Engineer: What is the target?

Analyst: Avd, a bacterial protein from a diversity-generating retroelement. The site is a mostly helical surface that mixes hydrophobic and charged side chains.

Engineer: The target sequence is: MQQFDIPIIHKTYEFYRALHDLQKVIPKMERFTLWQNCENTALQTLAGLLRVGYAPPEKRLEQLASVGINIDMLRVFLRLAVDIKALTPKKCLPLQEKLDEIGRMLGGWIKSLKQK

The starting design, a 71-residue minibinder, is: QIKLSIDEQVGQLEGEFPGLSDGLSKKKKRKVAKKFYKKYNKVIRNDIKFRRNQKKLKKYGIKLFKKAKKQ

This is the structural model for those sequences.
């Protein structure tokens, strides 16, 4: 049996799809600035998680920390999107919940690598 | 392909299911992780509809932790 995915990668993949599906509801002014940055940062988060599999275990902490920074940036971008009314709180809430879940999974993964 | 140690698998699951592993031994946490990942791999590989329905996988994970607490 081959493993093609792990849960955090799958959830991050679905997070990106949800961002992309909302593109058409973002006002044109924010679509190609703020929202494009949201989508790009989500892709970099996914790419970072995929790269961890090619890293020896001792280098995974550094790579996962970088992924964590991207997640923190996404939290700020989503809050900003609501603050400037590019996205409603109702439509933003599912994204925030998914991102929080991904963040907790990342935190648990990082913790496991620091324990003996 | 990302290959996780069993303890890395436990760590991710504890984040996915916050609080549900509290009080479980390390052995029981590993047992839950093995069962969850086996189901996850089967589901993800074989069914795009089920891939999009993360709700069913979440219910399965909760069930596994609750069962481990009763033993």
């Amino acid at each position: 049996m081959q493993q093609f995915d792990i849960p955090i990668i799958h959830k991050t993949y679905e997070f990106y799809r949800a961002l992309h599906d909302l593109q058409k509801v973002i006002p044109k002014m924010e679509r190609f600035t703020l929202w494009q940055n949201c989508e790009n940062t989500a892709l970099q988060t996914l790419a970072g998680l995929l790269r961890v599999g090619y890293a020896p275990p001792e280098k995974r902490l550094e790579q996962l920390a970088s992924v964590g920074i991207n997640i923190d940036m996404l939290r700020v971008f989503l809050r900003l999107a609501v603050d400037i009314k590019a996205l409603t709180p109702k439509k933003c809430l599912p994204l925030q919940e998914k991102l929080d879940e991904i963040g907790r999974m990342l935190g648990g993964w990082i913790k496991s690598l620091k324990q003996k | 392909q990302i290959k996780l140690s069993i303890d890395e698998q436990v760590g991710q699951l504890e984040g996915e299911f916050p609080g549900l592993s509290d009080g479980l031994s390390k052995k029981k946490k590993r047992k839950v992780a093995k069962k969850f990942y086996k189901k996850y791999n089967k589901v993800i590989r074989n069914d795009i509809k089920f891939r999009r329905n993360q709700k069913k996988l979440k219910k399965y994970g909760i069930k596994l932790f609750k069962k481990a607490k009763k033993q």

Analyst: All structures and binding effects here are computed, with no experimental measurement behind them.

Engineer: Call the best design so far the template. Are E8M, G15P and E16T together tolerated without loss of affinity?

Analyst: No, predicted affinity drops sharply. In the template, binder Glu8 forms a salt bridge with target Arg60 and a hydrogen bond with Trp109. Binder Gly15 hydrogen-bonds through its backbone to target Arg104, and binder Glu16 pairs with target Lys11. The variant cannot be placed reliably. Lost charges or a proline distorting the first helix could be responsible, but the edits can't be separated.

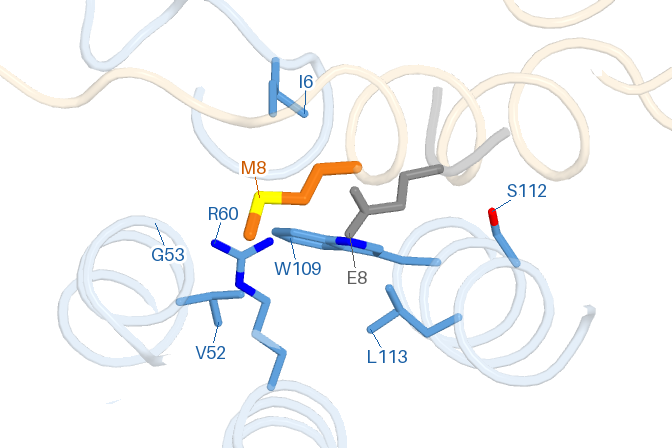
E8M near target Arg60, Trp109 and Leu113, with the old side chain gray, the new one orange and target residues blue. Dashes in these pictures mark polar contacts in a single prediction; a bond that most other predictions lack is treated as absent in the text.

Engineer: Determine whether binding rises after Y40P.

Analyst: No, predicted binding stays flat, and the template stands. Binder Tyr40, in the second helix, rests against target Asp5, Ile6 and Pro7 and hydrogen-bonds to the Ile6 backbone. Proline keeps none of this, while binder Ile2 picks up target Gln3. The tyrosine appears dispensable here.

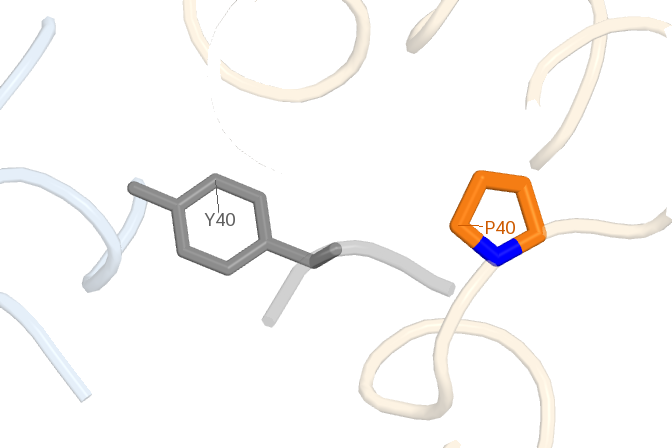
Y40P, with the old binder overlaid on the new pose.

Engineer: Claim: the R45K variant binds better than the template. Agree or disagree?

Analyst: Disagree; it's predicted to be about equal, so we keep arginine. Neither side chain makes lasting contact with the target from this spot in the second helix, and the positive charge is conserved.

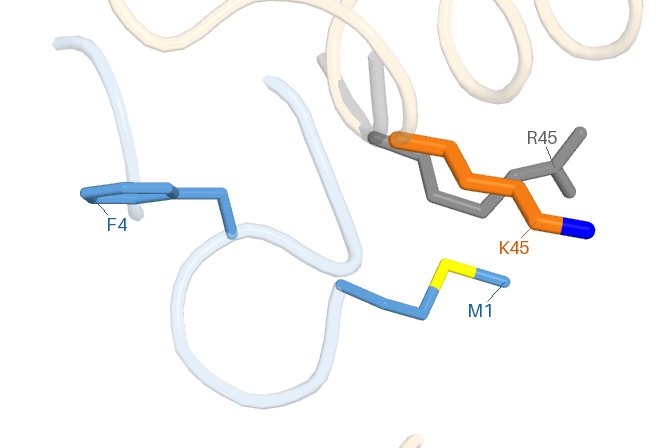
R45K beside target Met1 and Phe4.

Engineer: Which direction does affinity move with Q54N?

Analyst: Nowhere; computed affinity stays put, and the edit is dropped. Binder Gln54, in the fourth helix, grazes target His10, Lys11 and Glu14, and the shorter asparagine only brushes Lys11. A salt bridge appears between binder Lys58 and target Glu101, without a net benefit.

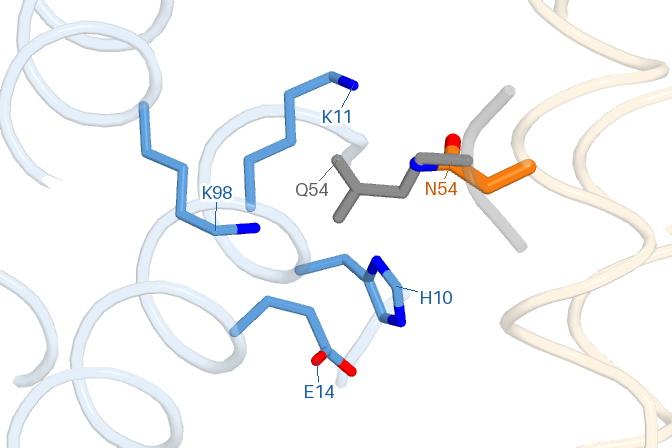
Q54N with target His10, Lys11, Glu14 and Lys98.

Engineer: Comment on whether K26T with Y40G favours binding.

Analyst: The pair disfavours predicted binding. Binder Lys26 only skims target Lys116, while Tyr40 has the contacts around target Pro7. No dependable pose emerges. Since proline was tolerated at position 40, losing the ring is an insufficient explanation; glycine's flexibility or the threonine may unsettle the second helix.

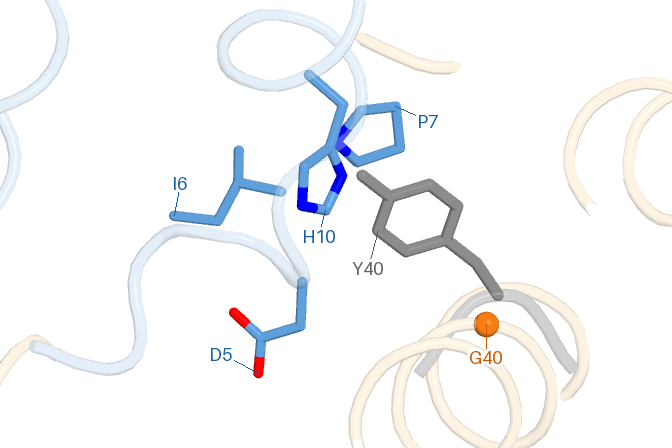
Y40G near target Asp5, Ile6, Pro7 and His10.

Engineer: Would P18L be a gain or a loss?

Analyst: A predicted loss. Binder Pro18, in the loop after the first helix, lies against target Arg104, and with leucine the binding position becomes uncertain. Proline's rigid ring may shape that turn in a way leucine cannot.

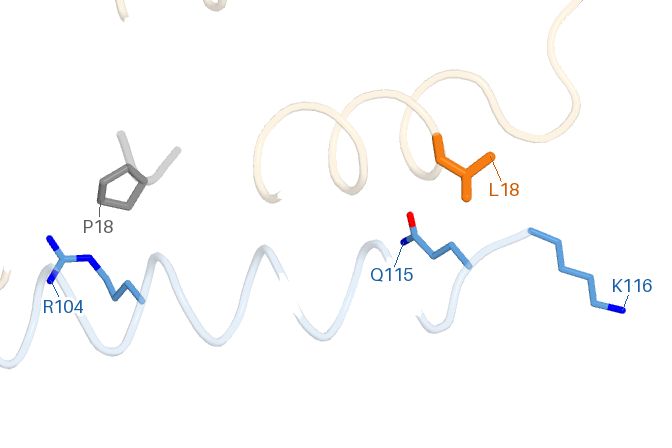
P18L overlaid on the earlier pose, near target Arg104, Gln115 and Lys116.

Engineer: Is Q54S tolerated without loss of affinity?

Analyst: Yes, and predicted affinity even improves, making this the new template. Serine gives up glutamine's glancing contacts with target His10, Lys11 and Glu14 and adds none. It may relieve crowding that asparagine was still too large to avoid, though the contacts don't establish that.

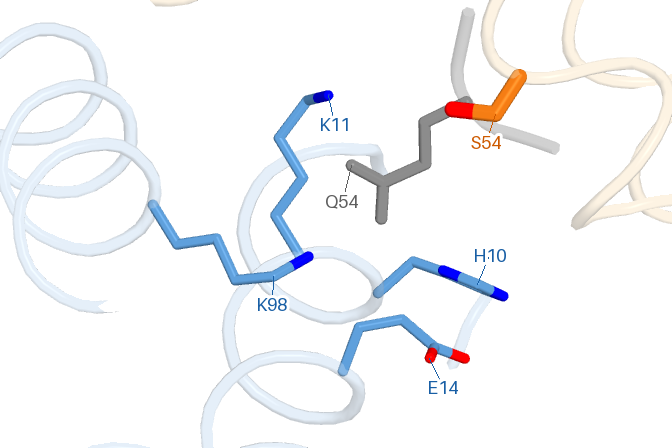
Q54S with target His10, Lys11, Glu14 and Lys98.

Engineer: Determine whether binding rises after G11D.

Analyst: No, it falls steeply in the prediction. Binder Gly11, in the first helix, lightly touches target Met105, Gly108, Trp109 and Ser112. The aspartate variant has no trustworthy pose. Glycine probably lets the two helices approach closely, leaving little room for a side chain, especially a charged one that needs water.

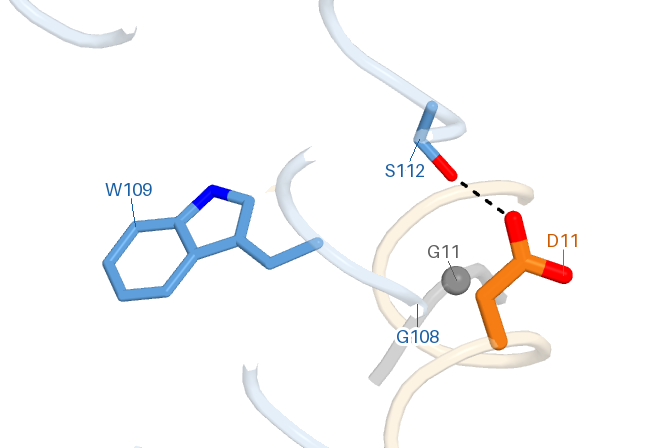
G11D facing target Gly108, Trp109 and Ser112.

Engineer: Claim: Y37F with Y40M binds better than the template. Agree or disagree?

Analyst: Disagree; it's predicted to bind much worse. Both binder tyrosines lean on target Pro7, and Tyr40 also contacts Ile6. The edits remove both hydroxyls and one ring, and the complex is no longer well defined. The tolerance of Y40P raises suspicion of Y37F, but neither edit is isolated.

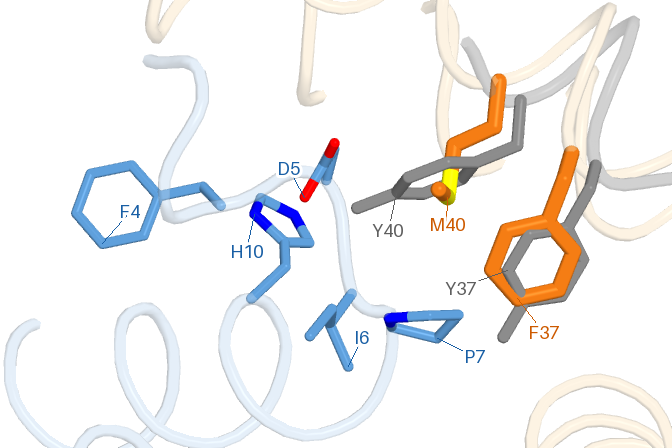
Y37F and Y40M near target Phe4, Asp5, Ile6, Pro7 and His10.

Engineer: Which direction does affinity move with F50A?

Analyst: Downward, as modelled. Binder Phe50, in the third helix, sits against target His10, which alanine hardly reaches. Binder Ile2 gains target Tyr54, but the hydrogen bond from binder Tyr40 to target Ile6 disappears, as does the salt bridge from binder Arg51 to target Glu14. Removing so much bulk may loosen the surrounding packing.

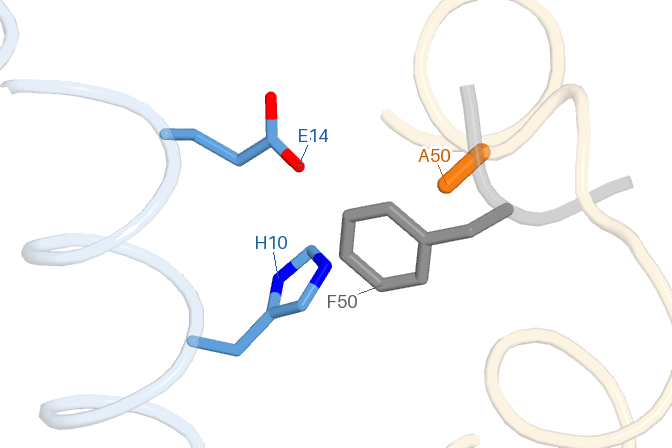
F50A beside target His10 and Glu14.

Engineer: Comment on whether I48P with F50L favours binding.

Analyst: The pair favours predicted binding, and both edits enter the template. Position 48 has no stable target contact before or after, and Leu50 gives up target His10, so the ring's contact is evidently not essential. Instead, binder Arg51 settles against His10, binder Arg45 pairs with target Asp5, and binder Ile2 meets target Tyr54. Binder Pro18 loses target Arg104, and binder Tyr40 loses target Ile6. The third helix may be reseated, though neither edit can take the credit alone.

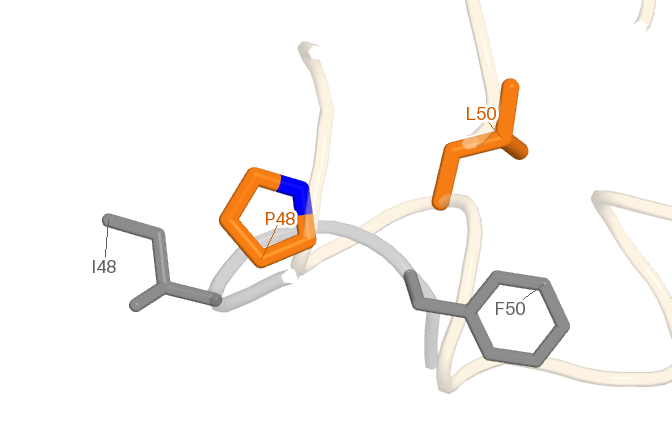
I48P and F50L, with the old binder overlaid on the new pose.

Engineer: Would G15S with Y40V be a gain or a loss?

Analyst: A large predicted loss. Binder Gly15 has its backbone bond to target Arg104, and binder Tyr40 now hydrogen-bonds to target Lys11. The variant finds no convincing placement. Serine might crowd the close approach, or valine might suit the helix poorly. Both designs replacing Gly15 fare badly, but both carry other edits.

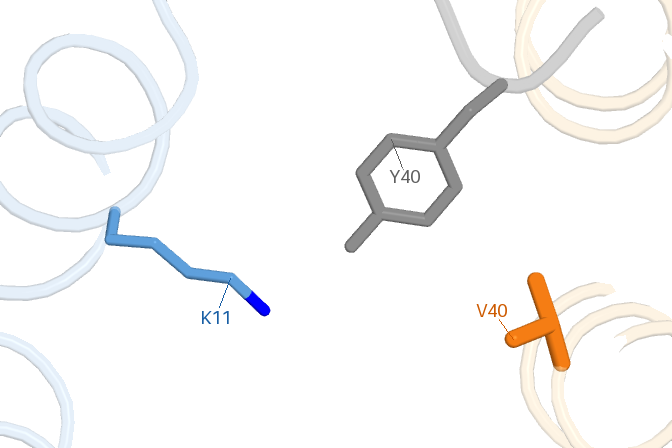
Y40V overlaid on the earlier pose, near target Lys11.

Engineer: Are L4A and E8K together tolerated without loss of affinity?

Analyst: No, much of the predicted affinity is lost. Binder Leu4, in the opening loop, nestles against target Ile6 and Trp109, while binder Glu8 engages target Arg60, Trp109 and Leu113. The new pose is unreliable. Alanine would cover less hydrophobic surface, and lysine would put a positive charge beside Arg60; either or both could matter.

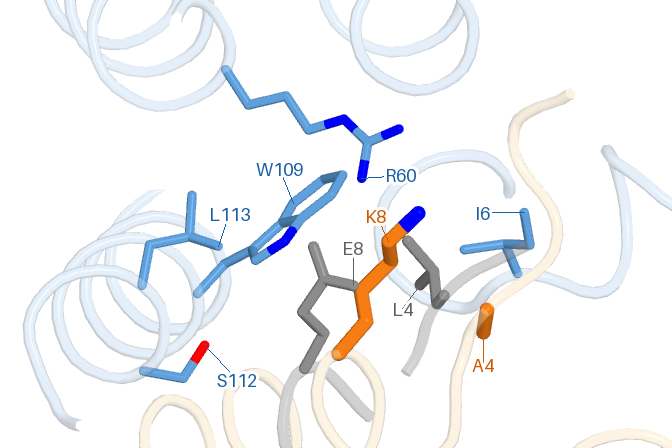
L4A and E8K with target Ile6, Arg60, Trp109, Ser112 and Leu113.

Engineer: Determine whether binding rises after Q12L with I44L.

Analyst: Yes, predicted binding rises, and both carry forward. Binder Gln12 touches target Ile8 and Trp109; leucine keeps those and adds Met105, a plausible match for this nonpolar patch. In the second helix, Leu44 retains isoleucine's contact with target His10 and also reaches Pro7. Binder Glu8 now packs against target Arg60, while binder Arg52 leaves target Arg17. Better hydrophobic packing is a likely reason, with each edit's share unknown.

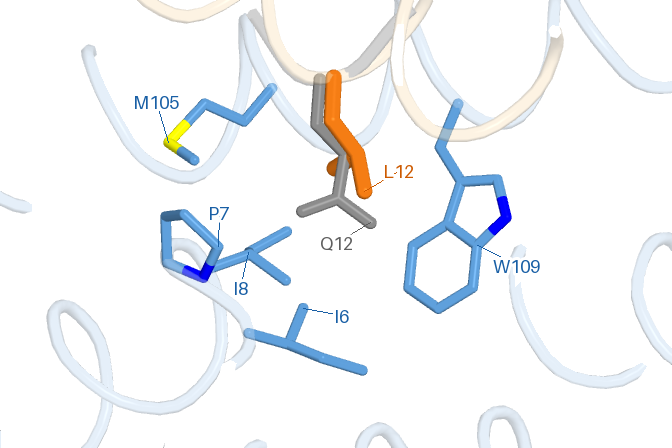
Q12L among target Ile6, Pro7, Ile8, Met105 and Trp109.

Engineer: Claim: the K28R variant binds better than the template. Agree or disagree?

Analyst: Disagree; the prediction is about equal, and lysine stays. This second-helix position doesn't engage the target with either residue, and the charge is unchanged.

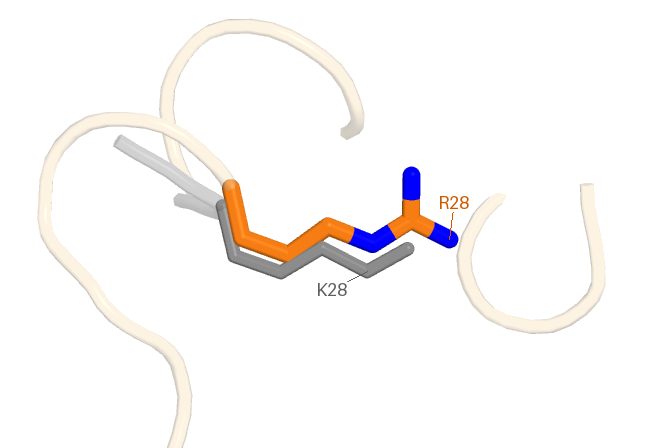
K28R, with no target residue close enough to draw.

Engineer: Which direction does affinity move with L13F, K66N and A68L?

Analyst: Upward in the prediction, so all three join the template. None of these positions, in the first and fourth helices, holds a target contact before or after. Binder Pro18 regains target Arg104, and binder Glu8 loses its packing against target Arg60. The contacts don't explain the gain; an effect on the binder's own fold is possible.

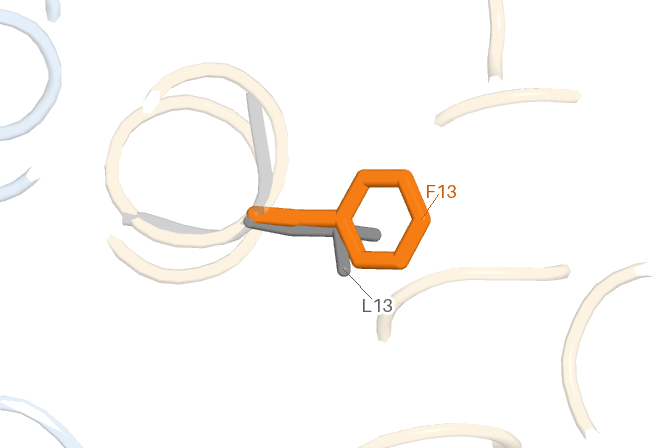
L13F, with no target residue close enough to draw.

Engineer: Comment on whether L4W with E16Q favours or disfavours binding.

Analyst: It does neither, as modelled, and the template is unchanged. Binder Trp4 keeps leucine's contacts with target Ile6 and Trp109 and extends to Val52, Gly53 and Arg60. Binder Gln16 gives up the salt bridge to target Lys11 but replaces a like-charge encounter with target Glu101 by a hydrogen bond. Binder Arg51 also trades its backbone bond to target His10 for a salt bridge with Glu14. Gains and losses may cancel.

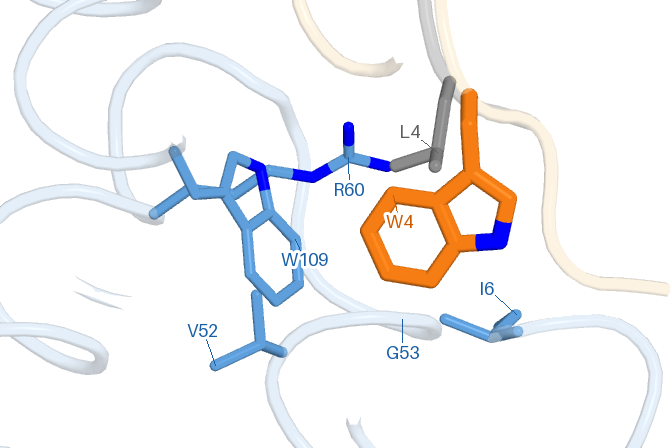
L4W with target Ile6, Val52, Gly53, Arg60 and Trp109.

Engineer: Would R52Y be a gain or a loss?

Analyst: A predicted gain, and it becomes the template. Binder Arg52, in the third helix, lies near the similarly charged target Arg17. Tyrosine removes that likely repulsion and rests against target Glu14, and either effect could help. Binder Glu8 packs against target Arg60 again, while binder Ile2 leaves target Gly53.

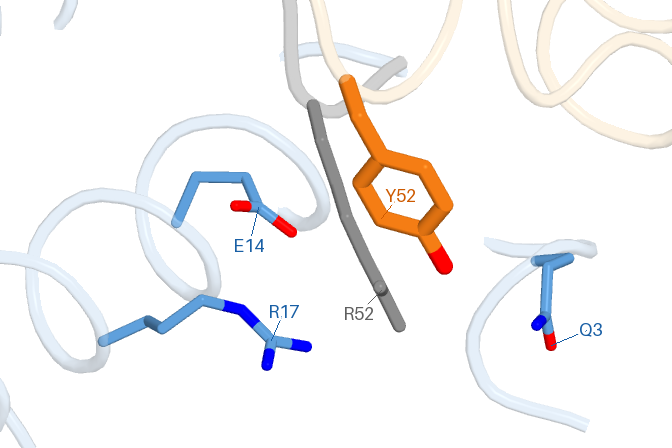
R52Y near target Gln3, Glu14 and Arg17.

Engineer: Which design is best overall?

Analyst: That one, carrying Q12L, L13F, I44L, I48P, F50L, R52Y, Q54S, K66N and A68L. It is predicted to bind far better than the start, with a confidently modelled interface.

Its sequence is: QIKLSIDEQVGLFEGEFPGLSDGLSKKKKRKVAKKFYKKYNKVLRNDPKLRYNSKKLKKYGIKLFNKLKKQ

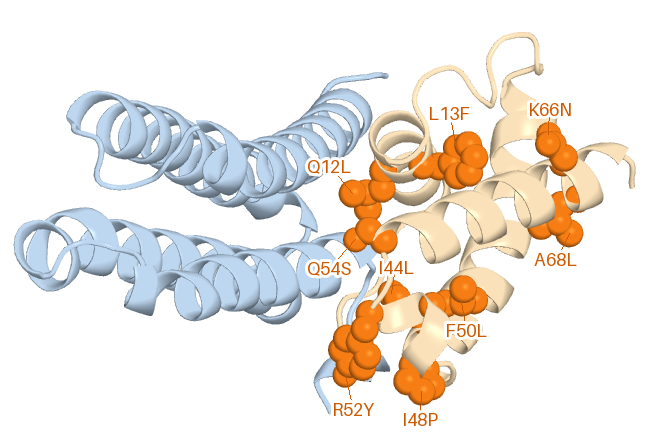
The final complex, with the target pale blue, the binder pale orange and side chains that differ from the start as orange spheres.

Engineer: What does this target want from a binder?

Analyst: The predictions favour close, hydrophobic packing around target Trp109. That means a sizeable nonpolar residue at binder position 4, leucine at 12 against target Ile8 and Met105, and glycine at 11. Binder Glu8 complements target Arg60 and Trp109, and binder Gly15 and Pro18 meet target Arg104, although the case for Glu8 and Gly15 rests on combined edits. Binder position 16 appears to accept glutamate or glutamine.

Around target Pro7, His10 and Glu14, the favoured design offers Tyr37, Leu44, Arg51 and an uncharged Tyr52, with a small serine at 54 and Leu50 accompanied by Pro48. Binder Tyr40 can give way to proline, but its other replacements all occur in poorer designs.

The predictions argue against aspartate at binder position 11, leucine at 18 and alanine at 50, and suggest keeping positive charge away from target Arg17 and Arg60. Extra contacts alone don't guarantee better predicted binding.